# Fitting a nanobody to a LysR-type helix-turn-helix domain

A leucine at the end of a helix sits in the middle of this site, with a glutamate on one side and a short loop on the other. It belongs to the target, an HTH LysR-type domain-containing protein from Burkholderiales. The binder is a 124-residue nanobody. Every structure and binding effect here is computed, and none is measured.

Target sequence: MINQITNLNDLRLFAEVVERGSFTAAARSLGLQTSKLSRHVRPLEKELGVRLLNRTSRNLSLTEVGRQFHLHCLA

Starting nanobody: QVQLQESGGGLEQAGDSLRLSCAASGLTSSIKAMGWFRQAPGKEREFVAYISIRFGLTYYTNSVKGRFTISRDNAKNTVYLQMNSLKPEDTAVYYCARGVTILGNPDRVRADYWGQGTQVTVSS

Here is the predicted structure of the unmutated complex.
Amino acid sequence: MINQITNLNDLRLFAEVVERGSFTAAARSLGLQTSKLSRHVRPLEKELGVRLLNRTSRNLSLTEVGRQFHLHCLA
Amino acid sequence: QVQLQESGGGLEQAGDSLRLSCAASGLTSSIKAMGWFRQAPGKEREFVAYISIRFGLTYYTNSVKGRFTISRDNAKNTVYLQMNSLKPEDTAVYYCARGVTILGNPDRVRADYWGQGTQVTVSS
Repeated sequence: MINQITNLNDLRLFAEVVERGSFTAAARSLGLQTSKLSRHVRPLEKELGVRLLNRTSRNLSLTEVGRQFHLHCLA
Repeated sequence: QVQLQESGGGLEQAGDSLRLSCAASGLTSSIKAMGWFRQAPGKEREFVAYISIRFGLTYYTNSVKGRFTISRDNAKNTVYLQMNSLKPEDTAVYYCARGVTILGNPDRVRADYWGQGTQVTVSS
């Protein structure tokens, strides 16, 4: 139960980054430092074995699988 | 370590449905993601579907979207592939896989381990 709650929080953090369009804006919205937000979102990709965000985009953008993951987070 | 056992393959007609099962046993708590791959005669093994075990996130190759559904039963350590609206081009040996890694799109999916496979044959 506690692990499920923690995992859902990480999903919410990822969703906020996507919704706000940047880590900085999402961190402000959540009352977190940008570095702390990044530390929660980066391990999520490793745990899933999935690249969620494009590495080469100047602006925040989702990979194809990242879009599917974001839709799951909204549900 | 972890053993994967596929079942449910068979001979079907185009338009029919079939459900594959993959039971995982052994050190299953280490499994974070599972999926299905398939290999048609003379072709390379290709990705079909992915599911994250903890989160239930799913992802599919384009040719099966809307027809195939991957699901899980964590209590049984089993994943399923529901294959609807089967086509002759779905004919292949289907492999359950673990250690699945998605590098952004369906062409860049890897798996560390596969089961023995189950044959699915779809006649026109």

Numbering runs sequentially along each chain, without an antibody scheme. The central leucine is the target's L48. Initially, the nanobody's CDR2 surrounds it with Y50, F55 and L57, while CDR3 lies along the target's G49–R51 loop. Each variant alters the parent sequence, meaning the best nanobody so far.

## 1. V100H

Q: How does V100H affect recognition of the target?

A: Predicted recognition suffers. V100 in CDR3 only grazes the target's L48 and G49, and with histidine the complex cannot be placed reliably. A larger, polar ring may fit poorly here. The parent stays.

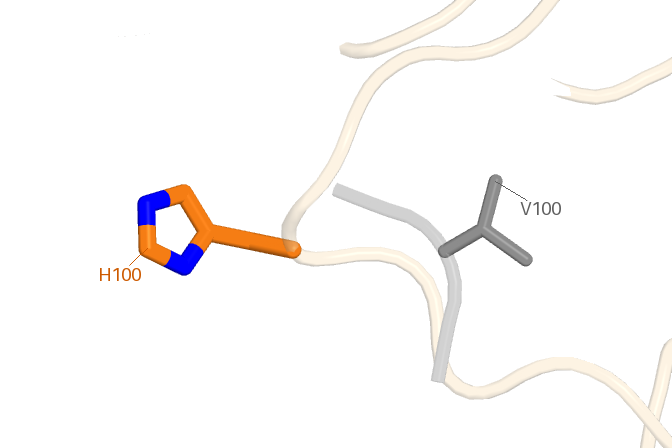
V100H overlaid on the parent's pose, with the old side chain gray, the new one orange and no target residue near enough to appear in blue. Each close-up shows one of several predicted models, with close polar atoms joined by dashes; some don't hold up in repeat predictions, and the text doesn't count them.

## 2. Y50N+I102T+G104D

Q: Is binding better after Y50N+I102T+G104D, or not?

A: No, it is predicted to be worse. In the parent, Y50 hydrogen-bonds to the target's L48 backbone, I102 rests on the target's V50 and V65, and G104 skims the surface nearby. The variant has no dependable pose. More polar side chains may suit this greasy patch badly, but no single substitution can be blamed.

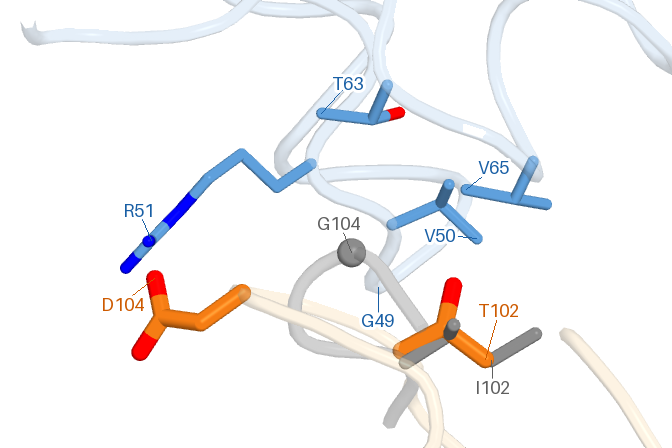
I102T and G104D overlaid on the parent's pose, near target G49, V50, R51, T63 and V65.

## 3. P106T

Q: What is P106T likely to do to binding?

A: Likely nothing, according to the prediction. P106 in CDR3 just brushes the target's E64, and threonine makes no lasting contact, so little seems to be at stake. The parent is kept.

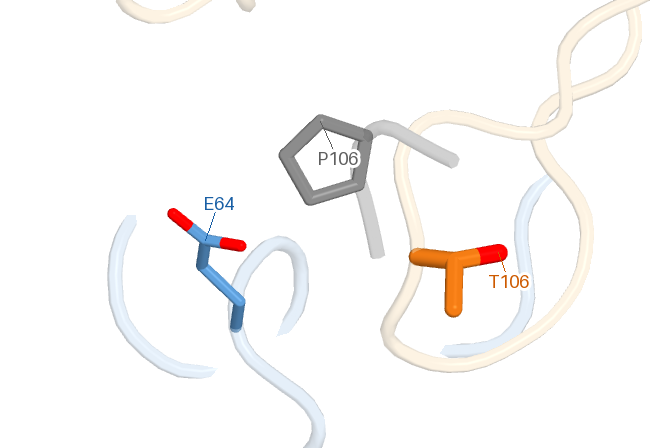
P106T beside target E64.

## 4. Y50R+L57R+Y59F+P106V

Q: What effect does Y50R+L57R+Y59F+P106V have on recognition?

A: Modelled recognition declines, and no trustworthy pose emerges. The parent's L57 lies against the target's L48, F69 and H72, and Y59 against V65 and Q68. Arginines at binder positions 50 and 57 would bring charge to a largely nonpolar surface, a plausible cause that these combined changes cannot confirm.

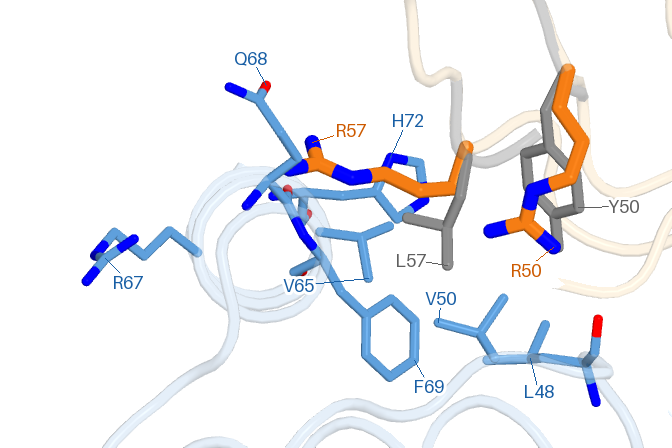
L57R and Y50R overlaid on the parent's pose, near target L48, V50, V65, Q68, F69 and H72.

## 5. F55L+Y59P+L103Q+G104S

Q: Does F55L+Y59P+L103Q+G104S make binding better, or not?

A: It does not; computed binding is worse. The parent's F55 covers the target's N7, L11, L44, E47 and L48, while L103 and G104 in CDR3 touch only lightly. The variant's placement is uncertain. Removing two aromatic rings may cost packing, and proline may distort the strand at binder position 59.

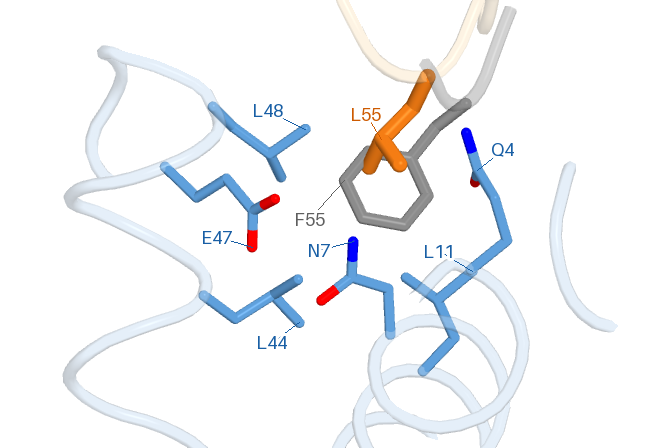
F55L among target N7, L11, L44, E47 and L48.

## 6. R54H+F55Y+L57F+P106I

Q: What is R54H+F55Y+L57F+P106I likely to do to binding?

A: It is predicted to enhance it greatly. H54 trades arginine's salt bridge with the target's E47 for a hydrogen bond to N7. Y55 keeps the old packing and adds a hydrogen bond, involving backbone, with the target's H72. F57 leaves L48 but reaches V65 and Q68 while retaining F69 and H72. I106 has no stable contact.

Broader coverage of the target's helix may explain the gain, though the credit is shared. This variant becomes the parent sequence.

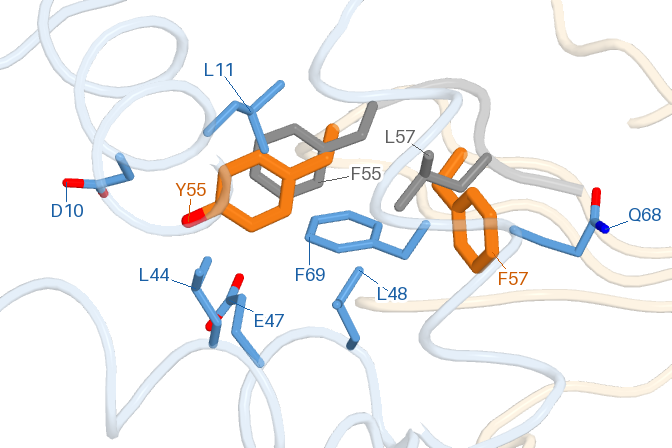
F55Y and L57F near target L11, L44, E47, L48, Q68 and F69.

## 7. F57L+V100I+I102F+G104V

Q: How is recognition affected by F57L+V100I+I102F+G104V?

A: Predicted recognition suffers badly. L57 returns to the target's L48 and gives up V65 and Q68. F102 loses the backbone hydrogen bond to R51, which V104 now leans on, while I100 remains peripheral. The pose shifts, breaking a salt bridge between K32 in CDR1 and the target's E47, along with Y55's bond to H72. Extra bulk in CDR3 may be displacing the nanobody.

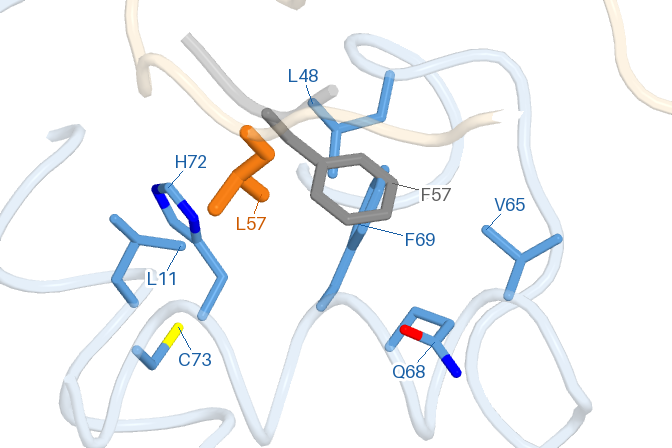
F57L near target L48, V65, Q68, F69 and H72.

## 8. T101K

Q: Is binding better after T101K, or not?

A: Better, yes, in the model. T101 in CDR3 scarcely reaches the target's G49, whereas lysine settles against it. No salt bridge appears, so the benefit may come from lysine's long hydrocarbon stem. K101 joins the parent sequence.

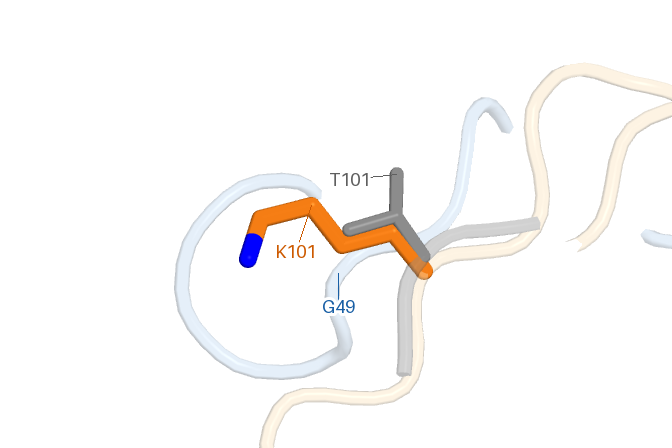
T101K beside target G49.

## 9. Y50S

Q: What would Y50S likely do to binding?

A: It is expected to diminish it sharply. The tyrosine in CDR2 both hydrogen-bonds to the target's L48 backbone and packs against the target's V50. Serine holds neither contact. It also has a hydroxyl, but is presumably too short to deliver it.

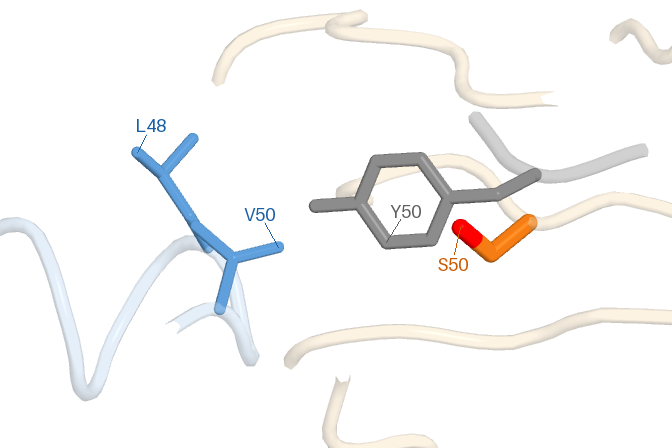
Y50S near target L48 and V50.

## 10. S52M

Q: What does S52M mean for recognition?

A: Computed recognition falls a long way. S52 in CDR2 barely meets the target's L48, while methionine presses against both L48 and E47. Y55 gains a hydrogen bond to that glutamate, but K32 loses its packing and salt bridge there, and H54 loses a hydrogen bond it makes to E47 in this parent. The added bulk seems to crowd out more valuable polar contacts.

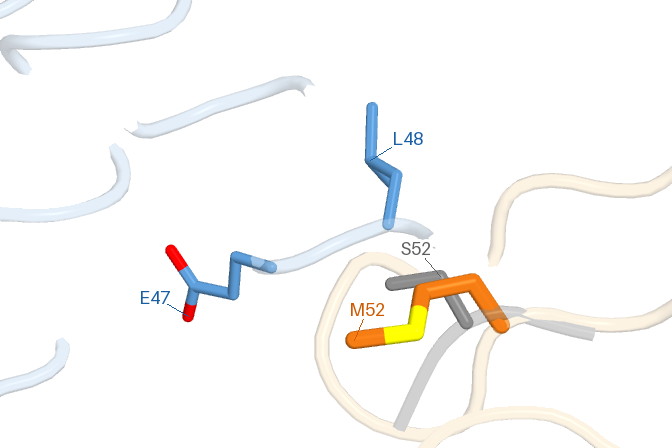
S52M beside target E47 and L48.

## 11. A33V+F57Y+Y59F

Q: Is binding improved by A33V+F57Y+Y59F, or not?

A: No, the prediction is far worse, with no credible pose. A33 in CDR1 lies just within reach of the target's L48, where valine may be too large. The other substitutions add a hydroxyl at binder position 57 and remove one at 59, both facing the target's V65 and Q68. Their separate effects are unknown.

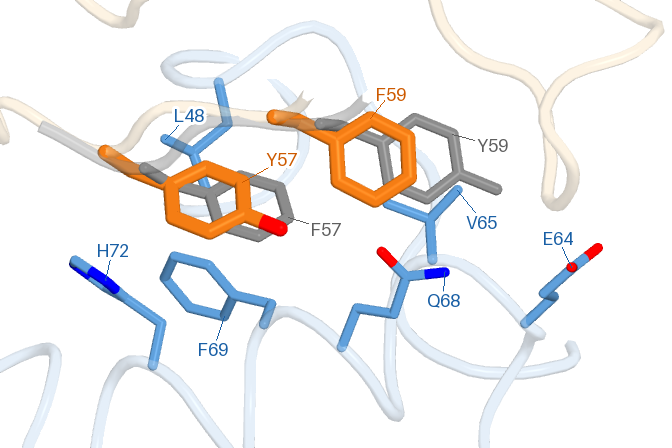
F57Y and Y59F near target L48, E64, V65, Q68, F69 and H72.

## 12. I102Y

Q: What is I102Y likely to do to binding?

A: Likely diminish it greatly, the model says. Tyrosine preserves the packing on the target's V50 and V65 and the backbone bond to G49, but loses the one to R51, as phenylalanine did. A new hydrogen bond from Y55 to the target's D10 does not compensate. A ring may be too bulky to let the two backbones pair fully.

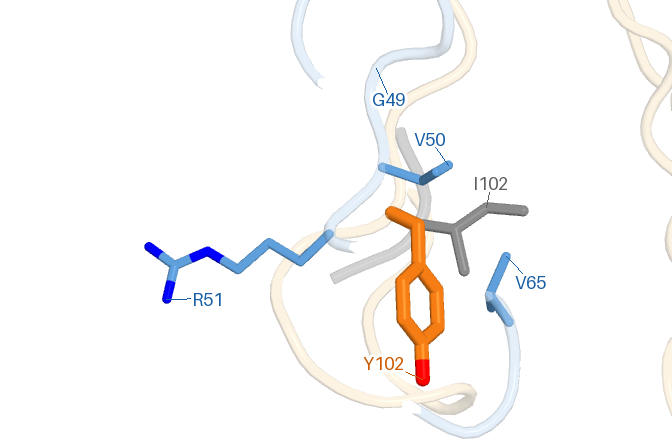
I102Y near target G49, V50, R51 and V65.

## 13. Y55F+F57P+K101T+G104D

Q: How does Y55F+F57P+K101T+G104D change recognition?

A: Predicted recognition is much poorer, and the binding arrangement is unresolved. The variant undoes the helpful K101, removes Y55's hydroxyl and replaces the ring that covers the target's V65, Q68, F69 and H72 with proline. D104 may also bring negative charge near the target's E64. Several of these could contribute.

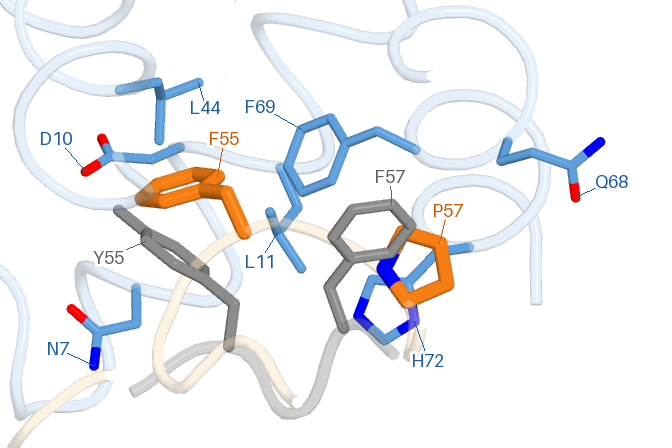
Y55F and F57P overlaid on the parent's pose, near target L11, L44, Q68, F69 and H72.

## 14. Y55I+V100I+D107N

Q: Is binding better after Y55I+V100I+D107N, or not?

A: Yes, it is predicted to be better. I55 keeps only the target's L11 and L48 from tyrosine's contacts. In CDR3, I100 still just skims L48 and G49, and position 107 stays clear of the target.

The gains lie elsewhere: F57 reaches the target's L48, Y59 packs against E64, and G104 forms a backbone hydrogen bond with V65. A smaller residue at 55 may let the nanobody settle closer, although no variant isolates this. All three substitutions enter the parent sequence.

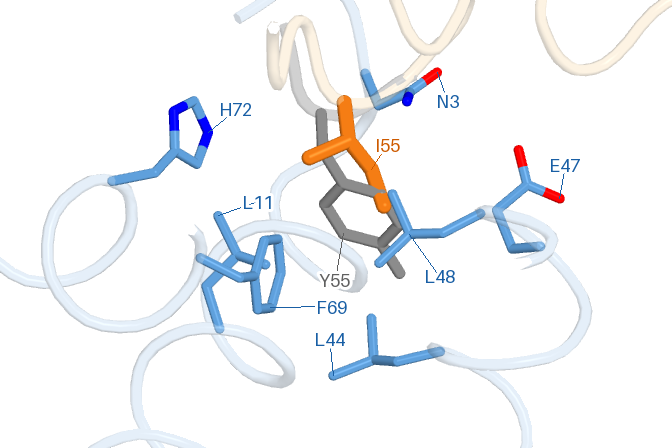
Y55I among target L11, L44, E47, L48, F69 and H72.

## 15. I102L

Q: What is the likely effect of I102L on binding?

A: It is expected to diminish it. Leucine keeps isoleucine's backbone bonds and packing, so the local contacts do not explain the drop. Elsewhere, Y59 loses a hydrogen bond to the target's E64, although the binder's R108 also moves away from the like-charged R51. Isoleucine's branching may position CDR3 more precisely.

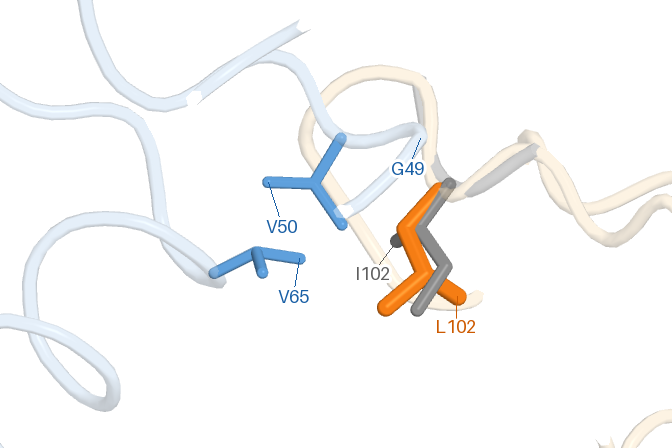
I102L near target G49, V50 and V65.

## 16. I102P

Q: How does I102P affect recognition?

A: Modelled recognition suffers severely. Proline touches the target's V50 and R51, but loses V65 and the backbone bonds to G49 and R51. It has no amide hydrogen to donate and restricts the backbone, which probably prevents pairing. H54's bond to the target's E47, Y59's bond to E64 and K101's contact with G49 also disappear.

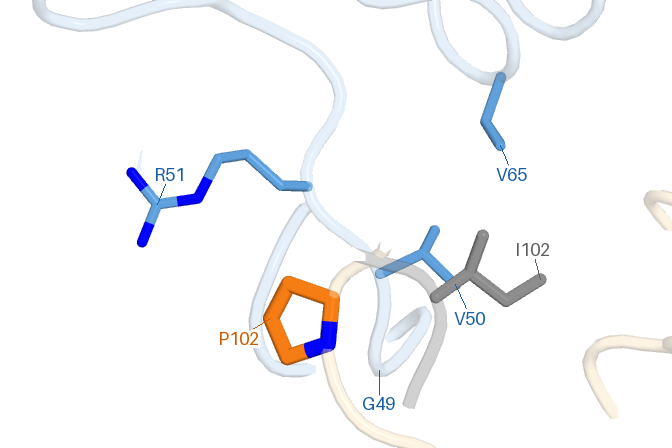
I102P near target G49, V50, R51 and V65.

## What this target wants

The best design is variant 14, which carries R54H+F55I+L57F+V100I+T101K+P106I+D107N. It is predicted to bind far better than the starting nanobody, with a confidently modelled interface.

Final nanobody: QVQLQESGGGLEQAGDSLRLSCAASGLTSSIKAMGWFRQAPGKEREFVAYISIHIGFTYYTNSVKGRFTISRDNAKNTVYLQMNSLKPEDTAVYYCARGIKILGNINRVRADYWGQGTQVTVSS

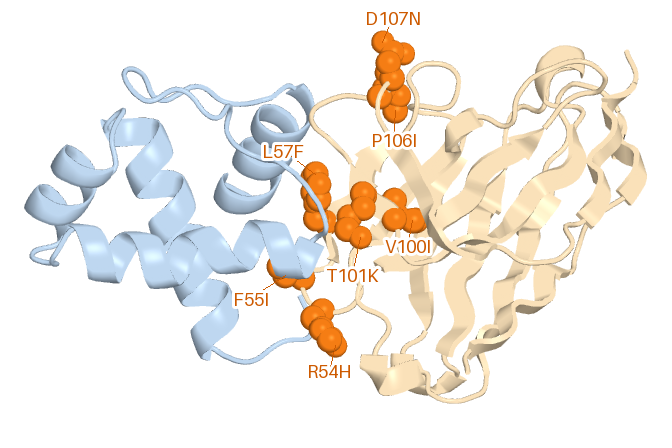
The final complex, with the target pale blue, the binder pale orange and side chains that differ from the start as orange spheres.

The predictions favor nonpolar cover around the target's L48. The binder's Y50 supplies both a ring and a hydroxyl that reaches the L48 backbone. I55 covers the target's L11 and L48, and F57 spans L48, V65, Q68, F69 and H72, though both were selected only in combinations. At the edges, the binder's K32 and H54 make polar contacts with the target's E47, and Y59 with E64.

In CDR3, the predictions favor backbone pairing. I102 bonds to the target's G49 and R51, L103 to R51, and G104 to E64 and V65, while K101 packs alongside. Isoleucine at 102 outperforms leucine, tyrosine and proline. Position 106 seems to matter little, and every replacement of G104 comes in a poorer combination.

The predictions argue against shortening the binder's Y50, crowding the target's E47 from position 52, and placing a ring or proline at 102.